Side-chain changes in a minibinder against ribosomal protein uL11m

The binder covered a largely helical surface of the large ribosomal subunit protein uL11m from Peronosporaceae, together with an adjoining loop. The surface combined nonpolar side chains with charged and polar ones, and the 75-residue binder met it mainly through its first helix. Nothing was tested at the bench, so all structures and binding effects here are model predictions.

Target sequence: MSVAVKGVVRLRVLAGKASPSPAIGQALGPLGVNMMEFCKAFNDRTSKMVENIPVPVVLTAYTDRTFNFATKTPPASWFLKKAAGISSGSSTPGQAVVGSVSLRQIYEIAKVKQQDEMVDYIDLQSICKTLIGSAKSMGLDVVP

Starting binder sequence: DYYLSEEDRLILRLAKLDAEDTGKPFDIDMKVRRKDGKILPVRLIGRIIGERENRPLFLIRIFFPDGEVEEEVVQ

Predicted starting complex, target first:
Amino acid sequence: MSVAVKGVVRLRVLAGKASPSPAIGQALGPLGVNMMEFCKAFNDRTSKMVENIPVPVVLTAYTDRTFNFATKTPPASWFLKKAAGISSGSSTPGQAVVGSVSLRQIYEIAKVKQQDEMVDYIDLQSICKTLIGSAKSMGLDVVP
Amino acid sequence: DYYLSEEDRLILRLAKLDAEDTGKPFDIDMKVRRKDGKILPVRLIGRIIGERENRPLFLIRIFFPDGEVEEEVVQ
Repeated sequence: MSVAVKGVVRLRVLAGKASPSPAIGQALGPLGVNMMEFCKAFNDRTSKMVENIPVPVVLTAYTDRTFNFATKTPPASWFLKKAAGISSGSSTPGQAVVGSVSLRQIYEIAKVKQQDEMVDYIDLQSICKTLIGSAKSMGLDVVP
Repeated sequence: DYYLSEEDRLILRLAKLDAEDTGKPFDIDMKVRRKDGKILPVRLIGRIIGERENRPLFLIRIFFPDGEVEEEVVQ
């Protein structure tokens, strides 16, 4: 007795801060997913996380109006901004848009990013190369 | 007494690495979770005070919103 997939939607939701909104409604409404039920489940799952961390979500809706969702690690840019803020000595590291990140810092971010289900089969060196590219496109100096 | 999310543990590791590379103390804000689930904003000021087993030892001073200060030595 398998249930067919009705659709897949990708969202970014701040940890612990999901609430019904026009954006979530527009994404979930066509799929018949209960918006309040999703928000409660997401907030419960992210309750141990610090608020205001953006969490990528992949939600799969089924034809019987049930749903399943997976949360991913925060975007690489979020971590790279935090690292750049640390190196600049900012009291609010996540707000820095220029600065530097070290290769060792990039390697630690890559280890965390590797936890994502769709990324866990990719070796760390490849993830690091992607992160280096992201850092450079953000204007960050990558130092050894 | 306190729990850090996986994301905040990574941020602390990044700060430690920066201190190792630059020799400068780090000064970061983050939020910690108590056993009762309450989230507290804290300020962490840390510096290298030595080395053990070829790994740096950090002295981390933790500033709580009620004015309490705690110190921990960690690697």

Each design was made from the baseline, the best binder up to that point, and compared with it. All changes were in the binder.

With E6L, D8I and A15F, the binder was predicted to bind far less avidly. In the baseline, E6 hydrogen-bonded to target Q115, D8 grazed target V50 and A15 rested on target I86. Leucine cannot make that hydrogen bond, and phenylalanine may have been too bulky, but the variant had no reliable pose in which to check either idea.

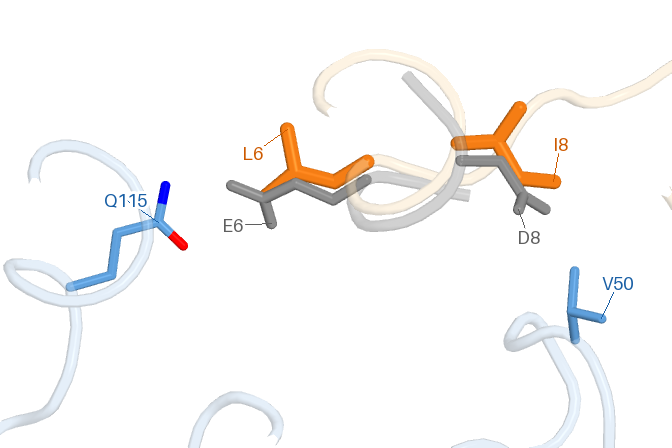
E6L and D8I are overlaid on the baseline pose near target V50 and Q115, with old side chains gray, new ones orange and target residues blue. Each close-up shows one of several predicted models, with close polar atoms joined by dashes; the text counts only contacts that most of the models share.

The computed effect of E6S, L14T and L17N was strongly unfavorable, and the binder could not be placed with confidence. L14 had packed against target A83, Q105 and I109, and L17 against target R104 and Q105. Smaller polar residues probably covered this patch poorly, although serine may also have fallen short of target Q115.

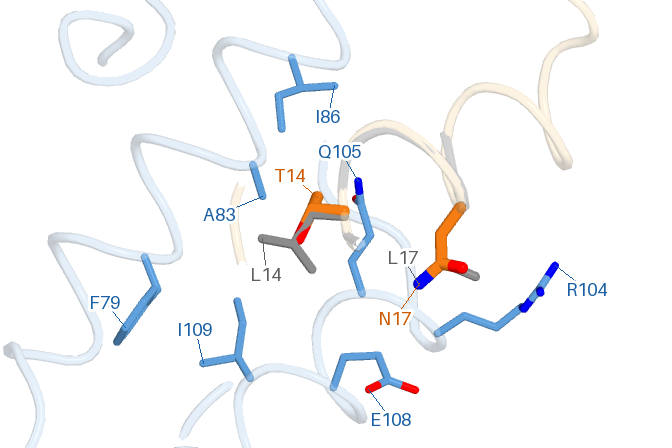
L14T and L17N are overlaid on the baseline pose near target A83, R104, Q105 and I109.

The A15F, D21H and R33K variant was dropped, with much weaker predicted binding and no dependable pose. D21 had formed a salt bridge with target R104, which a mostly neutral histidine would not preserve. R33 had contacted target K48 and hydrogen-bonded to the backbone of target S47. These changes could not be separated from the added bulk at position 15.

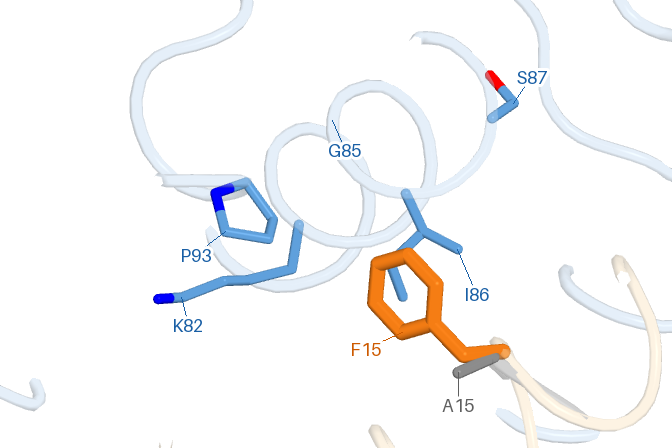
A15F is overlaid on the baseline pose near target K82, I86 and S87.

The D27N variant was expected to lose affinity. D27, in the binder's first strand, had no persistent target contact, yet replacing its carboxylate with a neutral amide left the pose uncertain. The contacts did not explain this result.

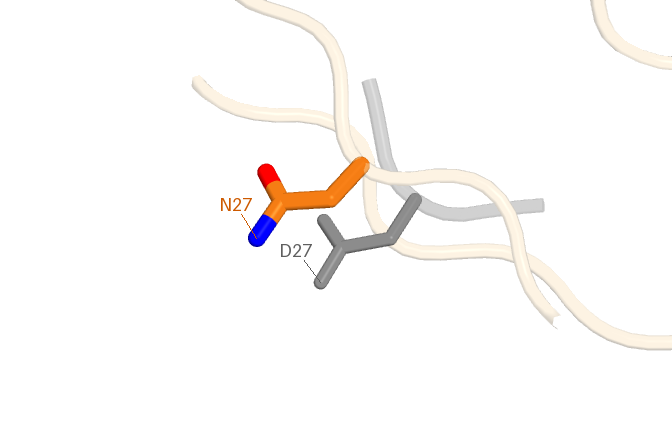
D27N is shown with no target residue close enough to be drawn.

With L10I and A15F, the modelled complex seemed more loosely bound, and its arrangement was unresolved. L10 had sat among target F79, E108, I109 and V112. Isoleucine branches nearer the backbone and may have fitted there less well. However, A15F had now appeared in three weaker designs, never alone, so either change could have been responsible.

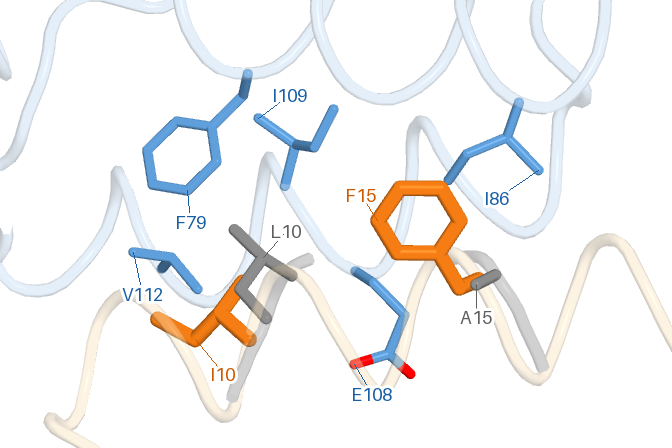
L10I and A15F are shown with target F79, I86, E108, I109 and V112.

Computationally, the binder carrying S5W and E7I bound unfavorably compared with the baseline. S5 had lightly touched the target loop at K48, M49 and V50, while E7 lay against target I53 and P74. Larger or more hydrophobic side chains may have crowded this corner, but no trustworthy pose emerged.

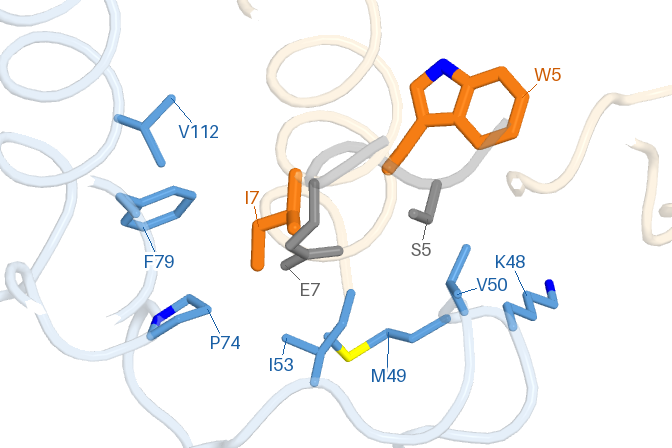
S5W and E7I are shown with target K48, M49, V50, I53 and P74.

With Y3D and L10R, the binder was predicted to hold the target much less tightly, and no convincing placement was found. Y3 had made no lasting contact. The likelier cause was therefore L10R, which introduced a long, charged side chain where leucine had met the nonpolar target residues F79, I109 and V112.

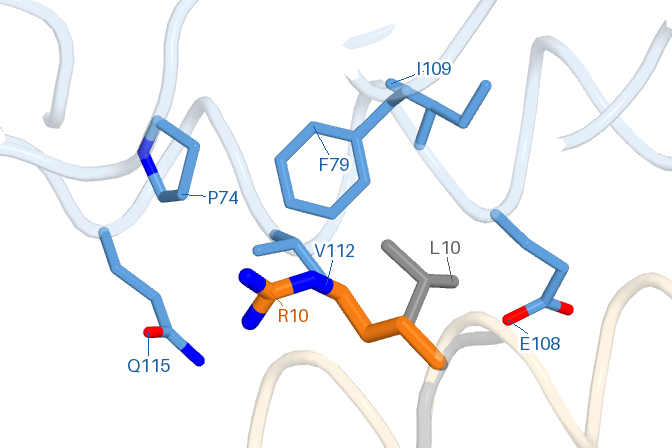
L10R is overlaid on the baseline pose near target F79, E108, I109 and V112.

The predicted effect of E6D, E7D and D8L on binding was unfavorable. The shorter D6 lost the hydrogen bond to target Q115. D7 retained target I53 and P74 and added F79, while L8 packed against target V50 and E51. The extra packing may not have offset the lost bond, though no change was isolated here.

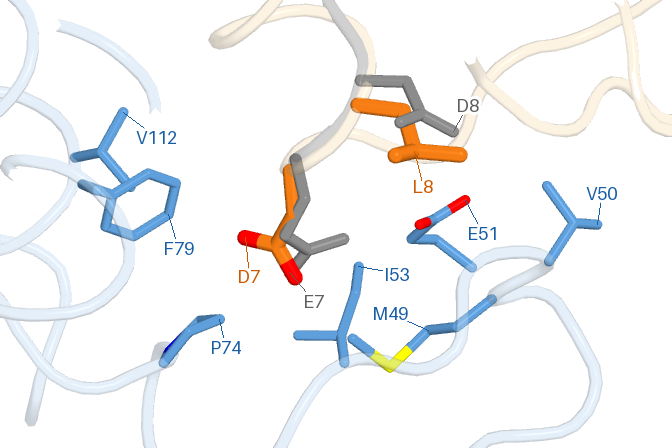
E7D and D8L are shown with target V50, E51, I53, P74 and F79.

The L14K variant was set aside, as modelled binding was far weaker and no pose was credible. Leucine had fitted among target A83, Q105 and I109, with a backbone hydrogen bond also linking it to Q105. Burying a lysine charge in that largely nonpolar space was probably costly.

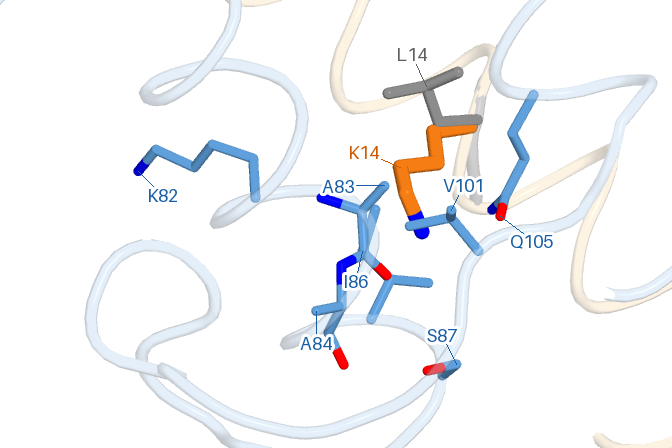
L14K is overlaid on the baseline pose near target A83, I86 and Q105.

The E6Q, I39F and V73E variant was predicted to gain affinity and became the baseline. Q6 preserved the hydrogen bond to target Q115, consistent with glutamine having the reach of glutamate. F39, in a binder loop, packed against target M49 and V50, where isoleucine had made no steady contact. Position 73 stayed clear of the target. The new aromatic packing was a plausible source of the gain but was not tested alone.

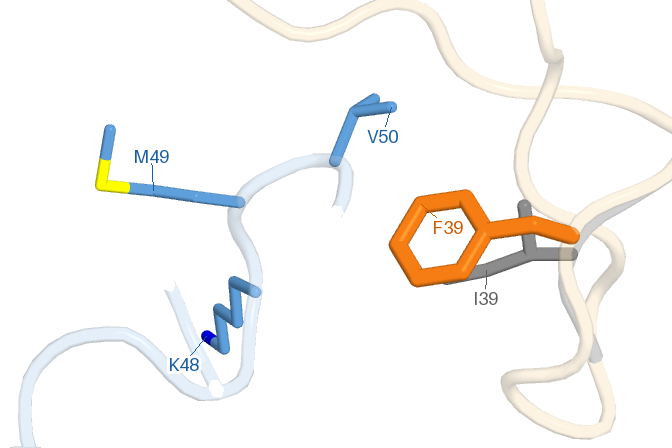
I39F is shown with target K48, M49 and V50.

With R13E and D21E, the predicted complex seemed far more loosely bound, and the binder adopted a different pose. R13 had packed and formed a salt bridge with target E108, despite lying near the like charge of target K111. E13 only brushed target L103. E21 paired with target R104 and K111 and packed on Y107, but approached the negative E108. Reversing the charge at position 13 may have driven the shift.

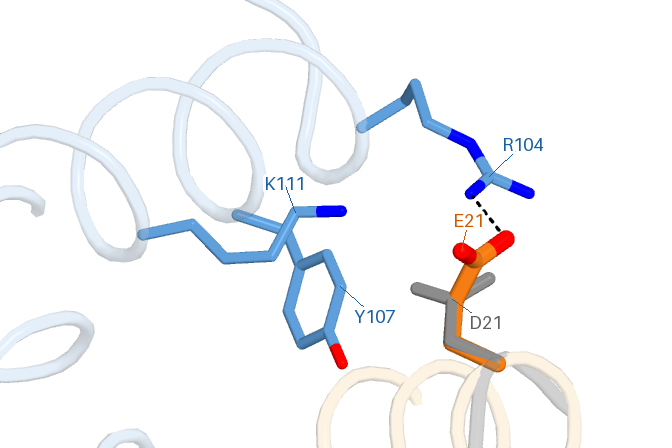
D21E is shown with target R104, Y107 and K111, with the old binder overlaid on the new pose.

Computationally, the binder carrying L14T alone bound much worse than the baseline and lacked a well-defined pose. Threonine is shorter and more polar than leucine, and it favors helices less. Together with L14K, this suggested that the space beside target A83 and I109 needed a sizeable nonpolar side chain.

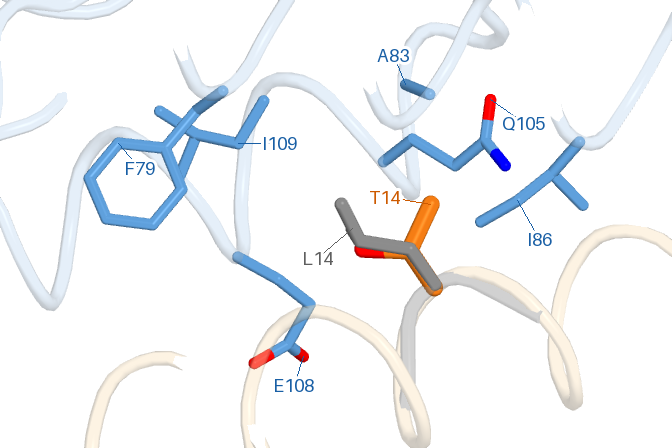
L14T is overlaid on the baseline pose near target A83, Q105 and I109.

With D21L, the binder was expected to bind far less avidly, and its position on the target became uncertain. Leucine could not replace the salt bridge from D21 to target R104, so that charge pair appeared important. The earlier D21E design had kept a bridge and still fared badly, but it also carried R13E.

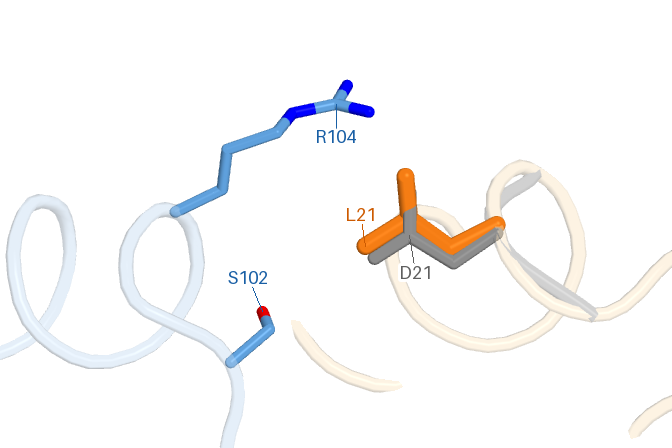
D21L is overlaid on the baseline pose near target S102 and R104.

The computed effect of D8A and M30L was favorable, and both were carried forward. A8 gave up the slight contact of D8 with target V50, and position 30 had no steady target contact before or after. The contacts thus offered no explanation. Alanine may have stabilized the first helix, or leucine may have improved the binder's own packing.

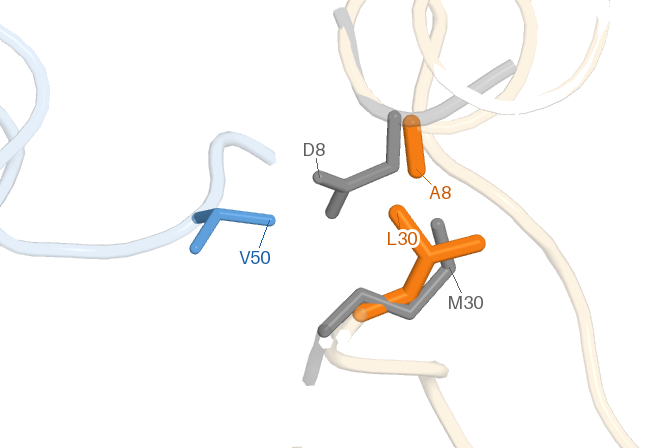
D8A and M30L are shown with target V50.

The E7D variant was kept as the new baseline, with better predicted binding. E7 had lain against target I53 and P74, whereas D7 packed against target M49, V50 and I53 and hydrogen-bonded to the V50 backbone. Binder S5 gained packing with target K48, and binder I11 with target V50 and W78. In exchange, binder K31 lost target V50 and a salt bridge to target E51, and binder F39 lost target M49. The shorter side chain apparently let the helix settle against the loop. Its earlier appearance in a weaker design may have reflected the accompanying E6D and D8L, or the different baseline.

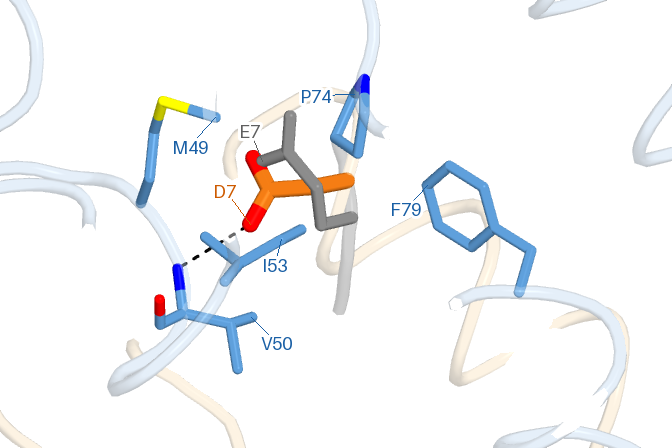
E7D is shown with target M49, V50, I53, P74 and F79.

The L17T variant was predicted to lose much of the baseline's affinity. T17 still touched target R104 and Q105, while binder S5 lost its packing with target K48. These contacts did little to explain so large an effect. Threonine may have covered the long target side chains less fully or weakened the helix.

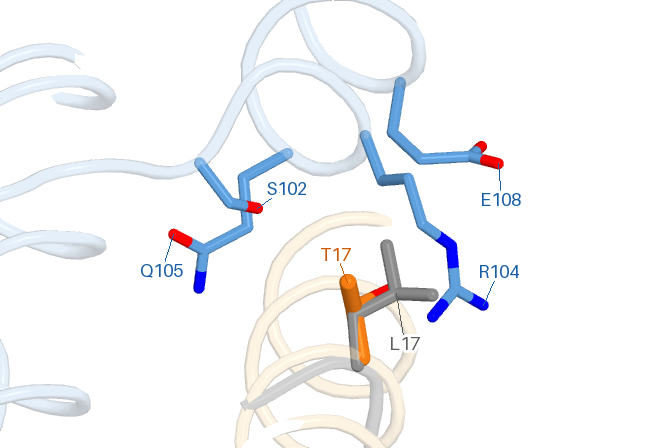
L17T is shown with target S102, R104, Q105 and E108.

The best design overall carried E6Q, E7D, D8A, M30L, I39F and V73E. It had a confidently modelled interface and was predicted to bind far better than the starting binder.

Final binder sequence: DYYLSQDARLILRLAKLDAEDTGKPFDIDLKVRRKDGKFLPVRLIGRIIGERENRPLFLIRIFFPDGEVEEEEVQ

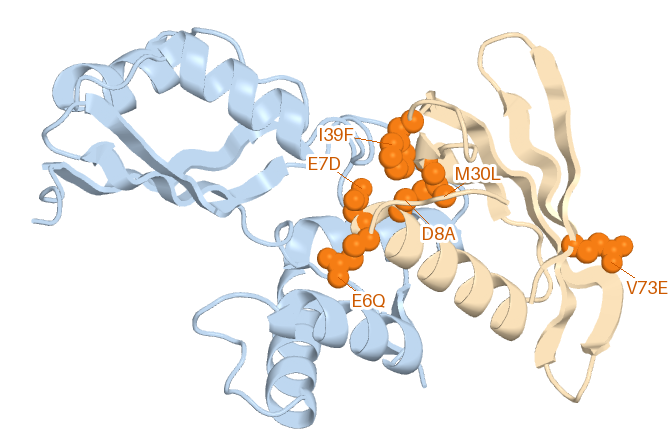
The final complex is shown with the target pale blue, the binder pale orange and side chains that differ from the start as orange spheres.

Overall, the predictions favored a binder helix with leucines at positions 10, 14 and 17. L10 met target F79, I109 and V112, L14 met target A83 and I109, and L17 lay along target R104 and Q105. Single changes supported L14 and L17, whereas L10 was changed only in combinations. Binder I11 extended this face to target V50, W78 and K82, and A15 remained small against target I86.

Around that core, the favored binder had an acidic D21 facing target R104, alongside E20, and a basic R13 facing target E108. Position 6 appeared to need a polar side chain long enough to reach target Q115. The target loop was best matched by a short aspartate at position 7, bonded to the V50 backbone, with binder F39 against target K48. The predictions argued against lysine or threonine at position 14, threonine at 17, loss of the acid at 21 and, for unexplained reasons, asparagine at 27. Less directly, they disfavored charge at position 10, charge reversal at 13 and aromatic bulk at 15.